The site addressed here, on an ankyrin repeat domain-containing protein from Caenorhabditis japonica, posed a problem of mixed chemistry. Aromatic and aliphatic side chains lay among acidic loop residues and arginines, so a binder had to cover nonpolar surface while accommodating charges of both signs.

Target sequence: MFGYNALVCAVKAKAMDCIVAIRDAGGFIDSTAQKIGVELCLAVYQNDVELLKCNEAAGIHMGEKDYDNRTALHVAVSLNKPEIVAYLLQCGLDPNEKDDFGMTPIGEARRRGLENIERMMITYRPPELQNGGGEVFHME

Starting minibinder, 63 residues: MSKIERLEEELRRVERELREEGESNYEIFRRARRVLKKYKNDFSPDEIDYFFDFIQDLVFFRQ

Modelled complex:
Amino acid sequence: MFGYNALVCAVKAKAMDCIVAIRDAGGFIDSTAQKIGVELCLAVYQNDVELLKCNEAAGIHMGEKDYDNRTALHVAVSLNKPEIVAYLLQCGLDPNEKDDFGMTPIGEARRRGLENIERMMITYRPPELQNGGGEVFHME
Amino acid sequence: MSKIERLEEELRRVERELREEGESNYEIFRRARRVLKKYKNDFSPDEIDYFFDFIQDLVFFRQ
Repeated sequence: MFGYNALVCAVKAKAMDCIVAIRDAGGFIDSTAQKIGVELCLAVYQNDVELLKCNEAAGIHMGEKDYDNRTALHVAVSLNKPEIVAYLLQCGLDPNEKDDFGMTPIGEARRRGLENIERMMITYRPPELQNGGGEVFHME
Repeated sequence: MSKIERLEEELRRVERELREEGESNYEIFRRARRVLKKYKNDFSPDEIDYFFDFIQDLVFFRQ
């Protein structure tokens, strides 16, 4: 028995107002890291940016890995989805994360000739400025 | 038969068998990826990229 809580349901329904309310009340998703990684990768396969954003709003660690240790960033690069790549980089996903095949998102971008996506990964820096107050500790 | 053609044939067989058993697209996709992983050392990174695309098309975008 797993996955039956109000926050999981709200994320699947993309009910952002409910997600925020449940999080404010202390709710959290109690799924395994691997199941979370699978759901994130599936959202990328479906080109479902809103589902990704709902997962982030629900407090999900966006870098969770699927059964092959691939992240949503690996998948977004493989599918040539630059909007999703940019979003995931903003979430802090690592373009050098290795999967079980020894492959990285930046390596896949390079092999596939995806120059815009490769450039995003080379030039992107985690936000030094915060967009929600939680990143101020990155100030030198 | 080339090693690529042999793996393609195995992946098609896995997809057909699991689909006949009523497995979801996700479960078929996961099993196909597991088959690829068993042979990951037999293929170059470019060939692995090819099989990622092959499995995706086989499971989600097959006509």

In the starting design, helix 2 ran from the target's Val38, Leu42 and Tyr45 to its loop residues Asp66, Asp68 and Asp100. Helix 3 reached the target's Met103, Arg111 and Arg112, and both helices touched its Phe101. All structures were generated by a model, and binding effects were computed from them rather than measured. Each mutant was built on, and compared with, the current lead, initially the starting design.

## Mutant D49W

D49W had a far lower predicted affinity than the current lead. The binder's Asp49, on helix 3, had formed a salt bridge with target Arg111 while lying near the like charge of Glu108. The mutant could not be placed reliably, so any explanation is tentative, but a bulky indole may fit poorly among these charged side chains.

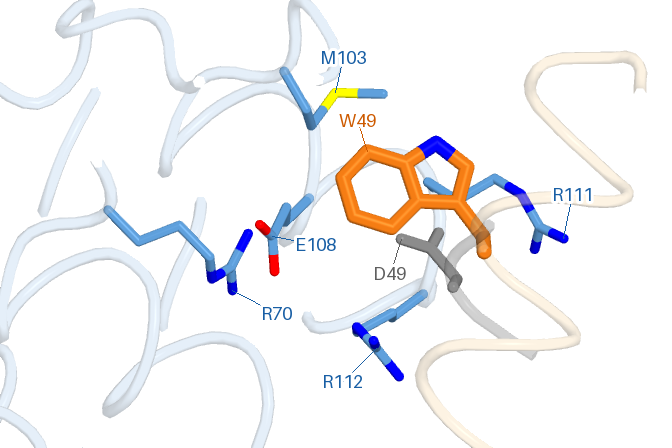
D49W near target Glu108, Arg111 and Arg112, with the old side chain in gray, the new in orange and target residues in blue. These views use one predicted model apiece and draw its polar contacts as dashes; the text counts only contacts that most of the models share.

## Mutant I48F

With I48F, binding was expected to decrease. The binder's Ile48, on helix 3, had rested against target Phe101 and Met103. No dependable binding geometry emerged for phenylalanine, whose rigid ring may be too large for this nonpolar contact.

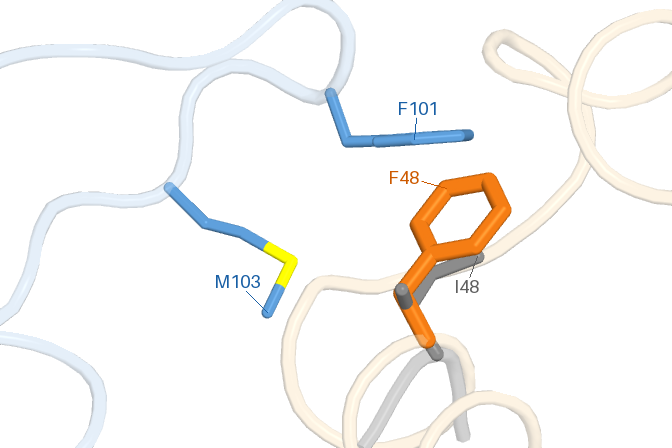
I48F beside target Phe101 and Met103.

## Mutant D46E+D49P

The model indicated impaired binding for D46E+D49P. The binder's Asp46 had only grazed target Arg111, whereas Asp49 had paired with it. Proline removes that charge and a backbone hydrogen-bond donor, but the mutant's placement was uncertain and neither mutation could be singled out.

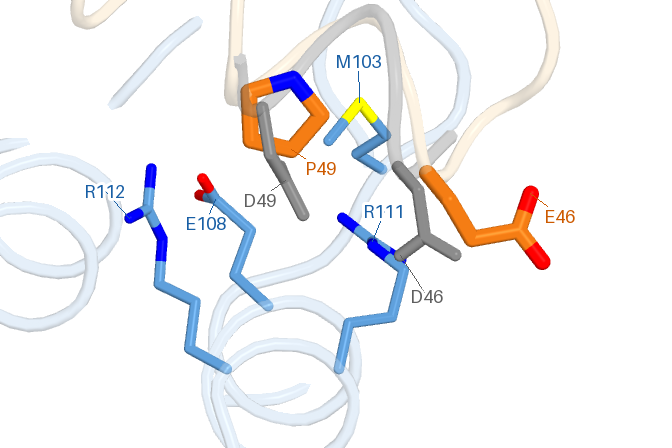
D46E+D49P laid onto the earlier design's pose, near target Met103, Glu108, Arg111 and Arg112.

## Mutant L36I+P45L

Predicted affinity was lower for L36I+P45L. On the binder, isoleucine at 36 still met target Phe101, and leucine at 45 still met target Arg111. These unchanged partners did not account for the decline.

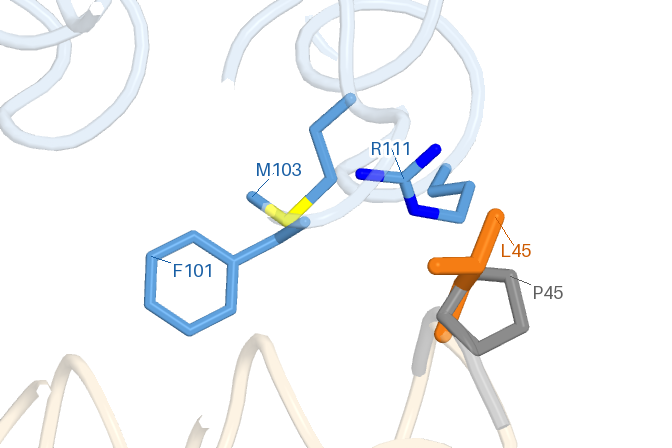
P45L near target Phe101, Met103 and Arg111.

## Mutant R30Y

R30Y was expected to increase binding greatly, and became the current lead. The binder's Arg30, on helix 2, had leaned only on target Tyr67. Tyrosine kept that contact, extended it to target Val38 and Asp66, and hydrogen-bonded to Asp66. A ring bearing a hydroxyl probably suited this boundary between nonpolar surface and acidic loop.

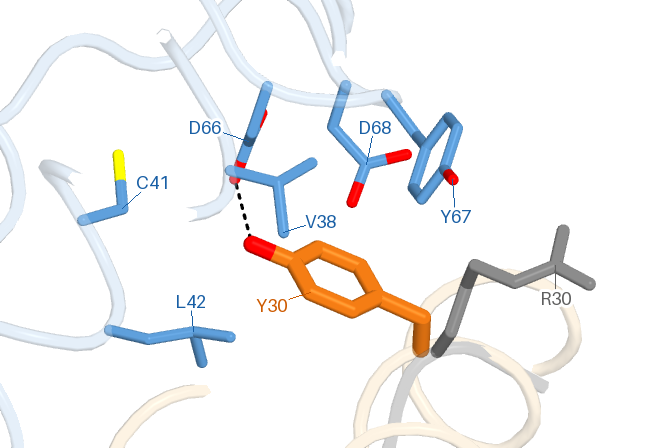
R30Y near target Val38, Asp66 and Tyr67.

## Mutant Y26E+D49P

Modelled binding was essentially unaltered by Y26E+D49P, and the lead was retained. Glutamate at binder position 26 preserved the tyrosine's contact with target Leu42 and added Val38. Proline at 49 gave up the salt bridge to target Arg111 and the proximity to Glu108, settling against Met103. The binder's Asp46 took over the bridge, perhaps in compensation, while its Phe52 moved from target Met103 to Glu108.

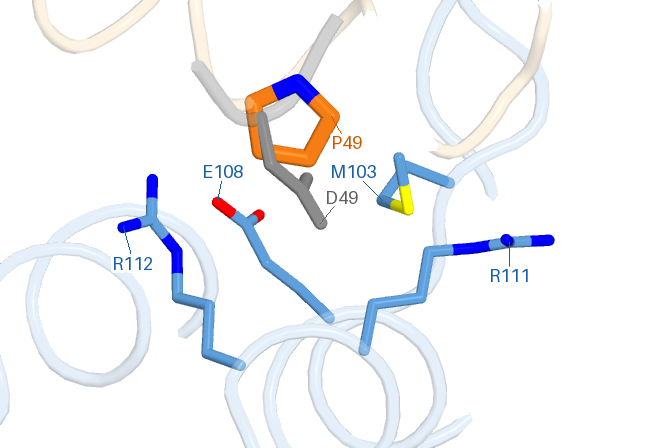
D49P among target Met103, Glu108, Arg111 and Arg112.

## Mutant R33H

R33H gave a much lower predicted affinity. The binder's Arg33, on helix 2, had formed salt bridges with target Asp66 and Asp68, despite the nearby positive charge of Arg70. Histidine, shorter and mostly neutral, kept only a hydrogen bond to Asp68. In this lead, losing the charge pairing was the likely cost.

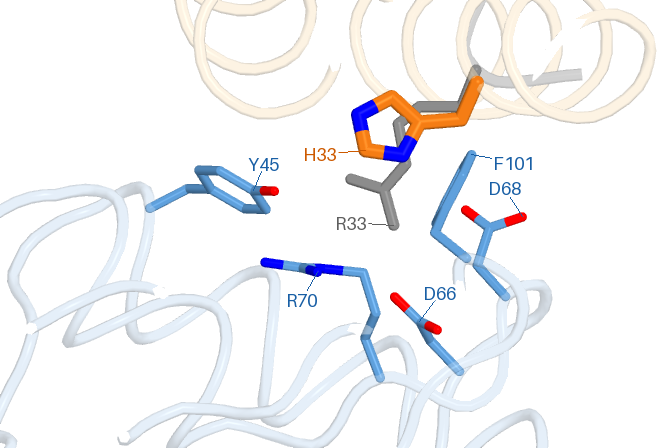
R33H near target Asp66, Asp68 and Arg70.

## Mutant R33H+P45Q

Binding was expected to fall sharply with R33H+P45Q. The binder's His33 lost the arginine's salt bridges and only brushed target Phe101, while Gln45 traded the proline's contact with target Arg111 for a hydrogen bond to the Phe101 backbone. The binder shifted, bringing its Tyr26 onto target Tyr45 but separating its Phe29, Tyr30 and Lys40 from target Tyr45, Tyr67 and Phe101, respectively. The result resembled that of R33H alone.

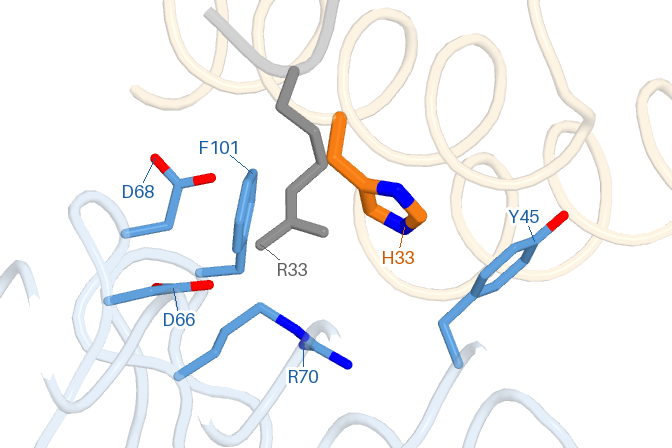
R33H with target Tyr45, Asp66, Asp68 and Phe101.

## Mutant Y26I+F60L

The model indicated improved binding for Y26I+F60L, which became the current lead and carried R30Y forward. Isoleucine at binder position 26 maintained the contact with target Leu42. On helix 3, Phe60 had lacked a stable partner, but leucine lay against target Tyr45, and the neighboring Phe61 reached target Leu79. The added nonpolar contact plausibly outweighed the loss of the bridge from binder Arg33 to target Asp66, although neither mutation was tested alone.

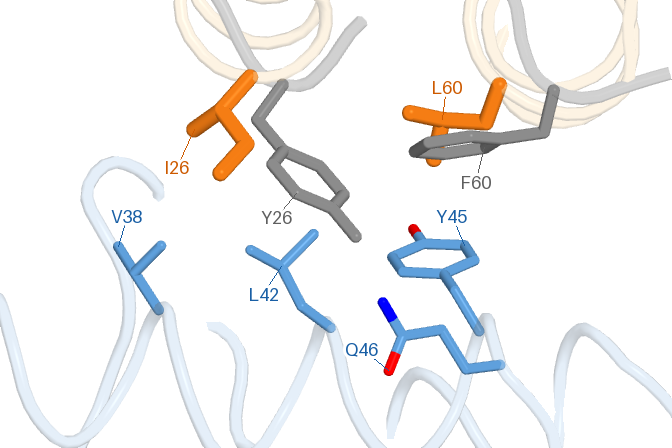
Y26I+F60L near target Val38, Leu42 and Tyr45.

## Mutant Y30V

Y30V had a lower predicted affinity than the current lead. Valine still touched target Tyr67 but lacked the tyrosine's reach to Val38 and its hydrogen bond to Asp66, suggesting that hydrophobicity alone was insufficient. The binder's Arg33 regained target Asp66 but released Tyr45, and its Phe61 left target Leu79.

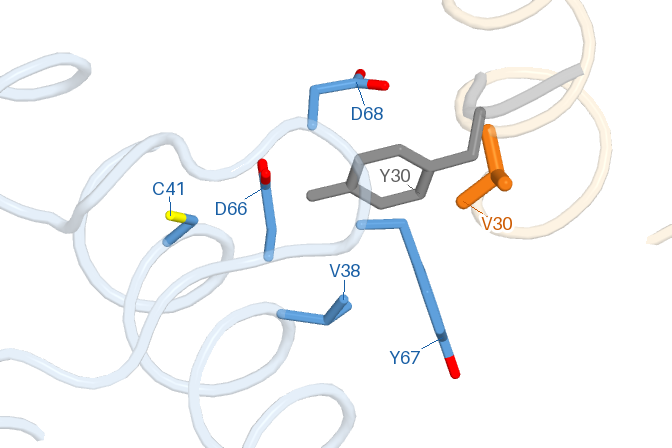
Y30V near target Val38, Asp66 and Tyr67.

## Mutant R33H+D49A

With R33H+D49A, binding was expected to decrease. The binder's His33 lay against target Asp68 and hydrogen-bonded to it, but lacked the arginine's salt bridge there and its hydrogen bond to Tyr45. Alanine at 49 scarcely reached the target, and binder Asp46 again paired with target Arg111. This mutant alone could not apportion the loss.

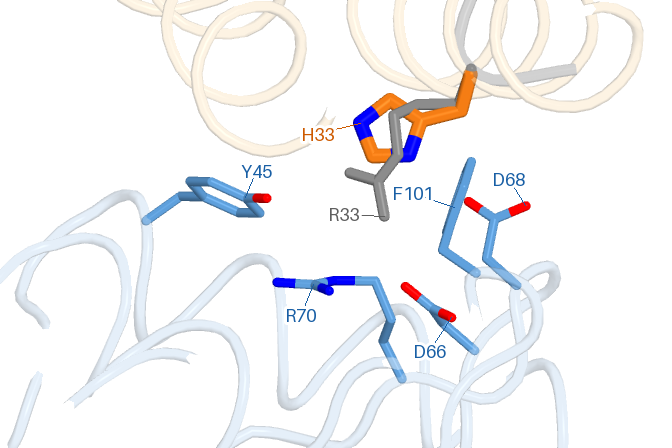
R33H beside target Tyr45, Asp68 and Arg70.

## Mutant D49A

Modelled binding was about unchanged by D49A, which was not adopted. Removing the carboxylate sacrificed the bridge to target Arg111 but also relieved the likely repulsion from Glu108. The binder's Asp46 bridged to Arg111 instead, and its Arg33 recovered target Asp66. Asp49 thus appeared dispensable, implicating R33H in the preceding decline.

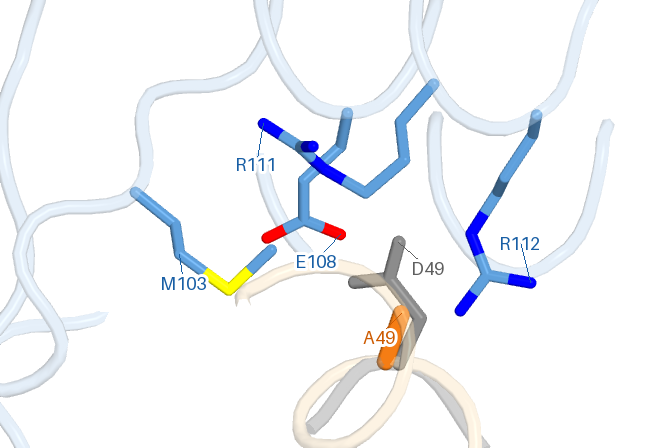
D49A facing target Met103, Arg111 and Arg112.

## Mutant D49A+R62E

Predicted affinity was lower for D49A+R62E. Binder Asp46 again replaced Asp49 as the partner of target Arg111. Since D49A alone was neutral, the decline pointed to the charge reversal in the binder's terminal loop, yet neither residue at 62 engaged the target steadily. Binder Arg33 lost its hydrogen bond to target Tyr45, but the contacts offered no direct explanation.

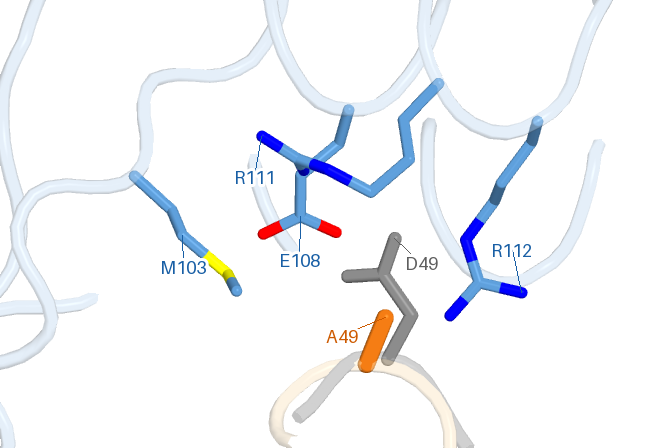
D49A near target Glu108, Arg111 and Arg112.

## Mutant P45Q+D49A

P45Q+D49A was expected to bind about as well as the current lead, which was kept. Where the binder's proline had simply rested on target Arg111, glutamine also touched Met103 and hydrogen-bonded to Arg111 and the backbone of Phe101 and Gly102. Alanine at 49 again left Arg111 to binder Asp46. The new hydrogen bonds may merely have repaid the cost of stripping water from the polar groups.

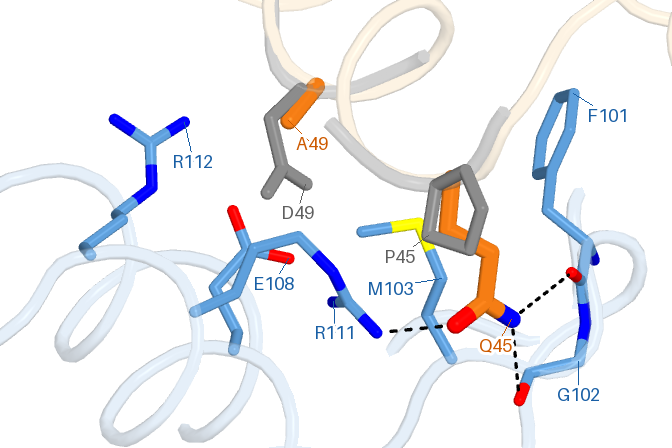
P45Q+D49A with target Phe101, Gly102, Met103 and Arg111.

## Mutant E8K+R33H

The model indicated little change in binding for E8K+R33H, and the lead stood. Binder position 8, on helix 1, had no persistent target contact with either side chain. His33 again hydrogen-bonded to target Asp68 without the arginine's salt bridge, and binder Phe61 left target Leu79. The contacts did not explain why histidine was tolerated here. E8K may have compensated through overall charge, but it was never tested alone.

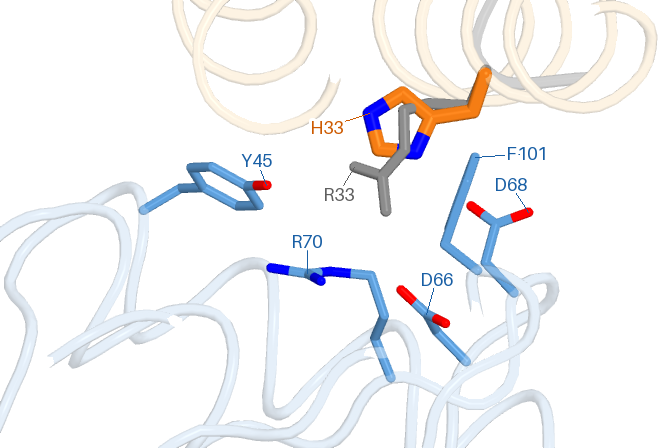
R33H near target Tyr45, Asp66 and Asp68.

## Mutant Q56L

Predicted affinity was similar with Q56L, which was not carried forward. Leucine, like the binder's original glutamine on helix 3, lay against target Tyr45, suggesting that the amide was not essential. Binder Arg33 regained its bridge to target Asp66, while Phe61 lost target Leu79.

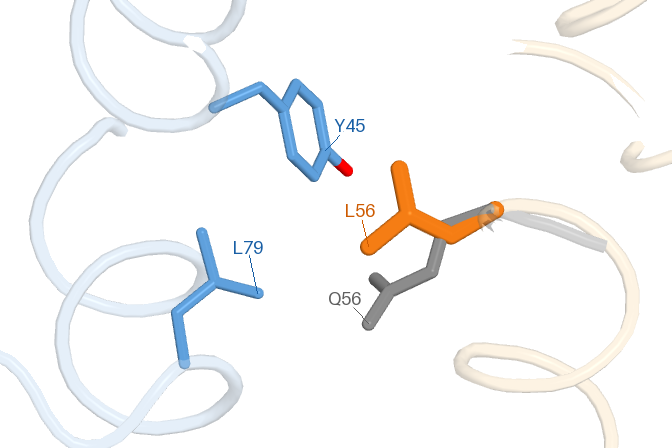
Q56L beside target Tyr45 and Leu79.

## The resulting design

The best design overall was Y26I+R30Y+F60L, with a confidently modelled interface and far stronger predicted binding than the starting design.

Final sequence: MSKIERLEEELRRVERELREEGESNIEIFYRARRVLKKYKNDFSPDEIDYFFDFIQDLVLFRQ

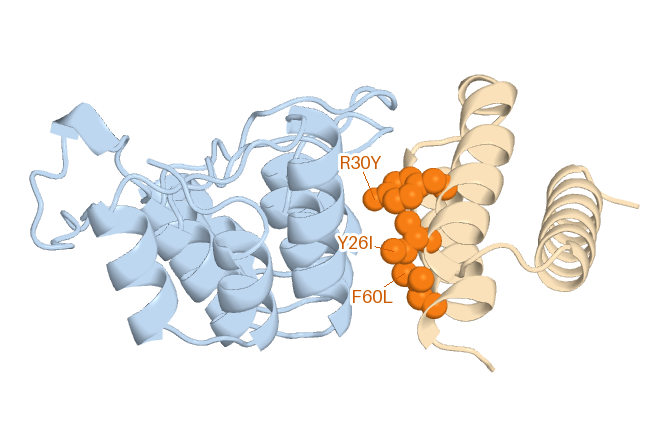
The whole final complex, with the target in pale blue, the binder in pale orange and side chains that differ from the start as orange spheres.

The predictions most clearly favored tyrosine at binder position 30, spanning target Val38, Asp66 and Tyr67, over arginine or valine. They also favored arginine at 33 against the acidic loop around target Asp68, since histidine was tolerated only alongside E8K. Isoleucine at 26 and leucine at 60, contacting target Leu42 and Tyr45, were favored as a pair.

The rest of the modelled interface relied on binder Leu36, Ile48 and Phe52 around target Phe101, Phe29 against target Tyr45, and salt bridges from binder Lys37 to target Asp68 and Asp100 and from binder Asp53 to target Arg112. Most of these positions were not varied singly. Binder position 49 accepted alanine, with Asp46 available to pair with target Arg111, and position 56 accepted leucine. The predictions argued against tryptophan at 49 and phenylalanine at 48 and, less directly, against glutamate at 62.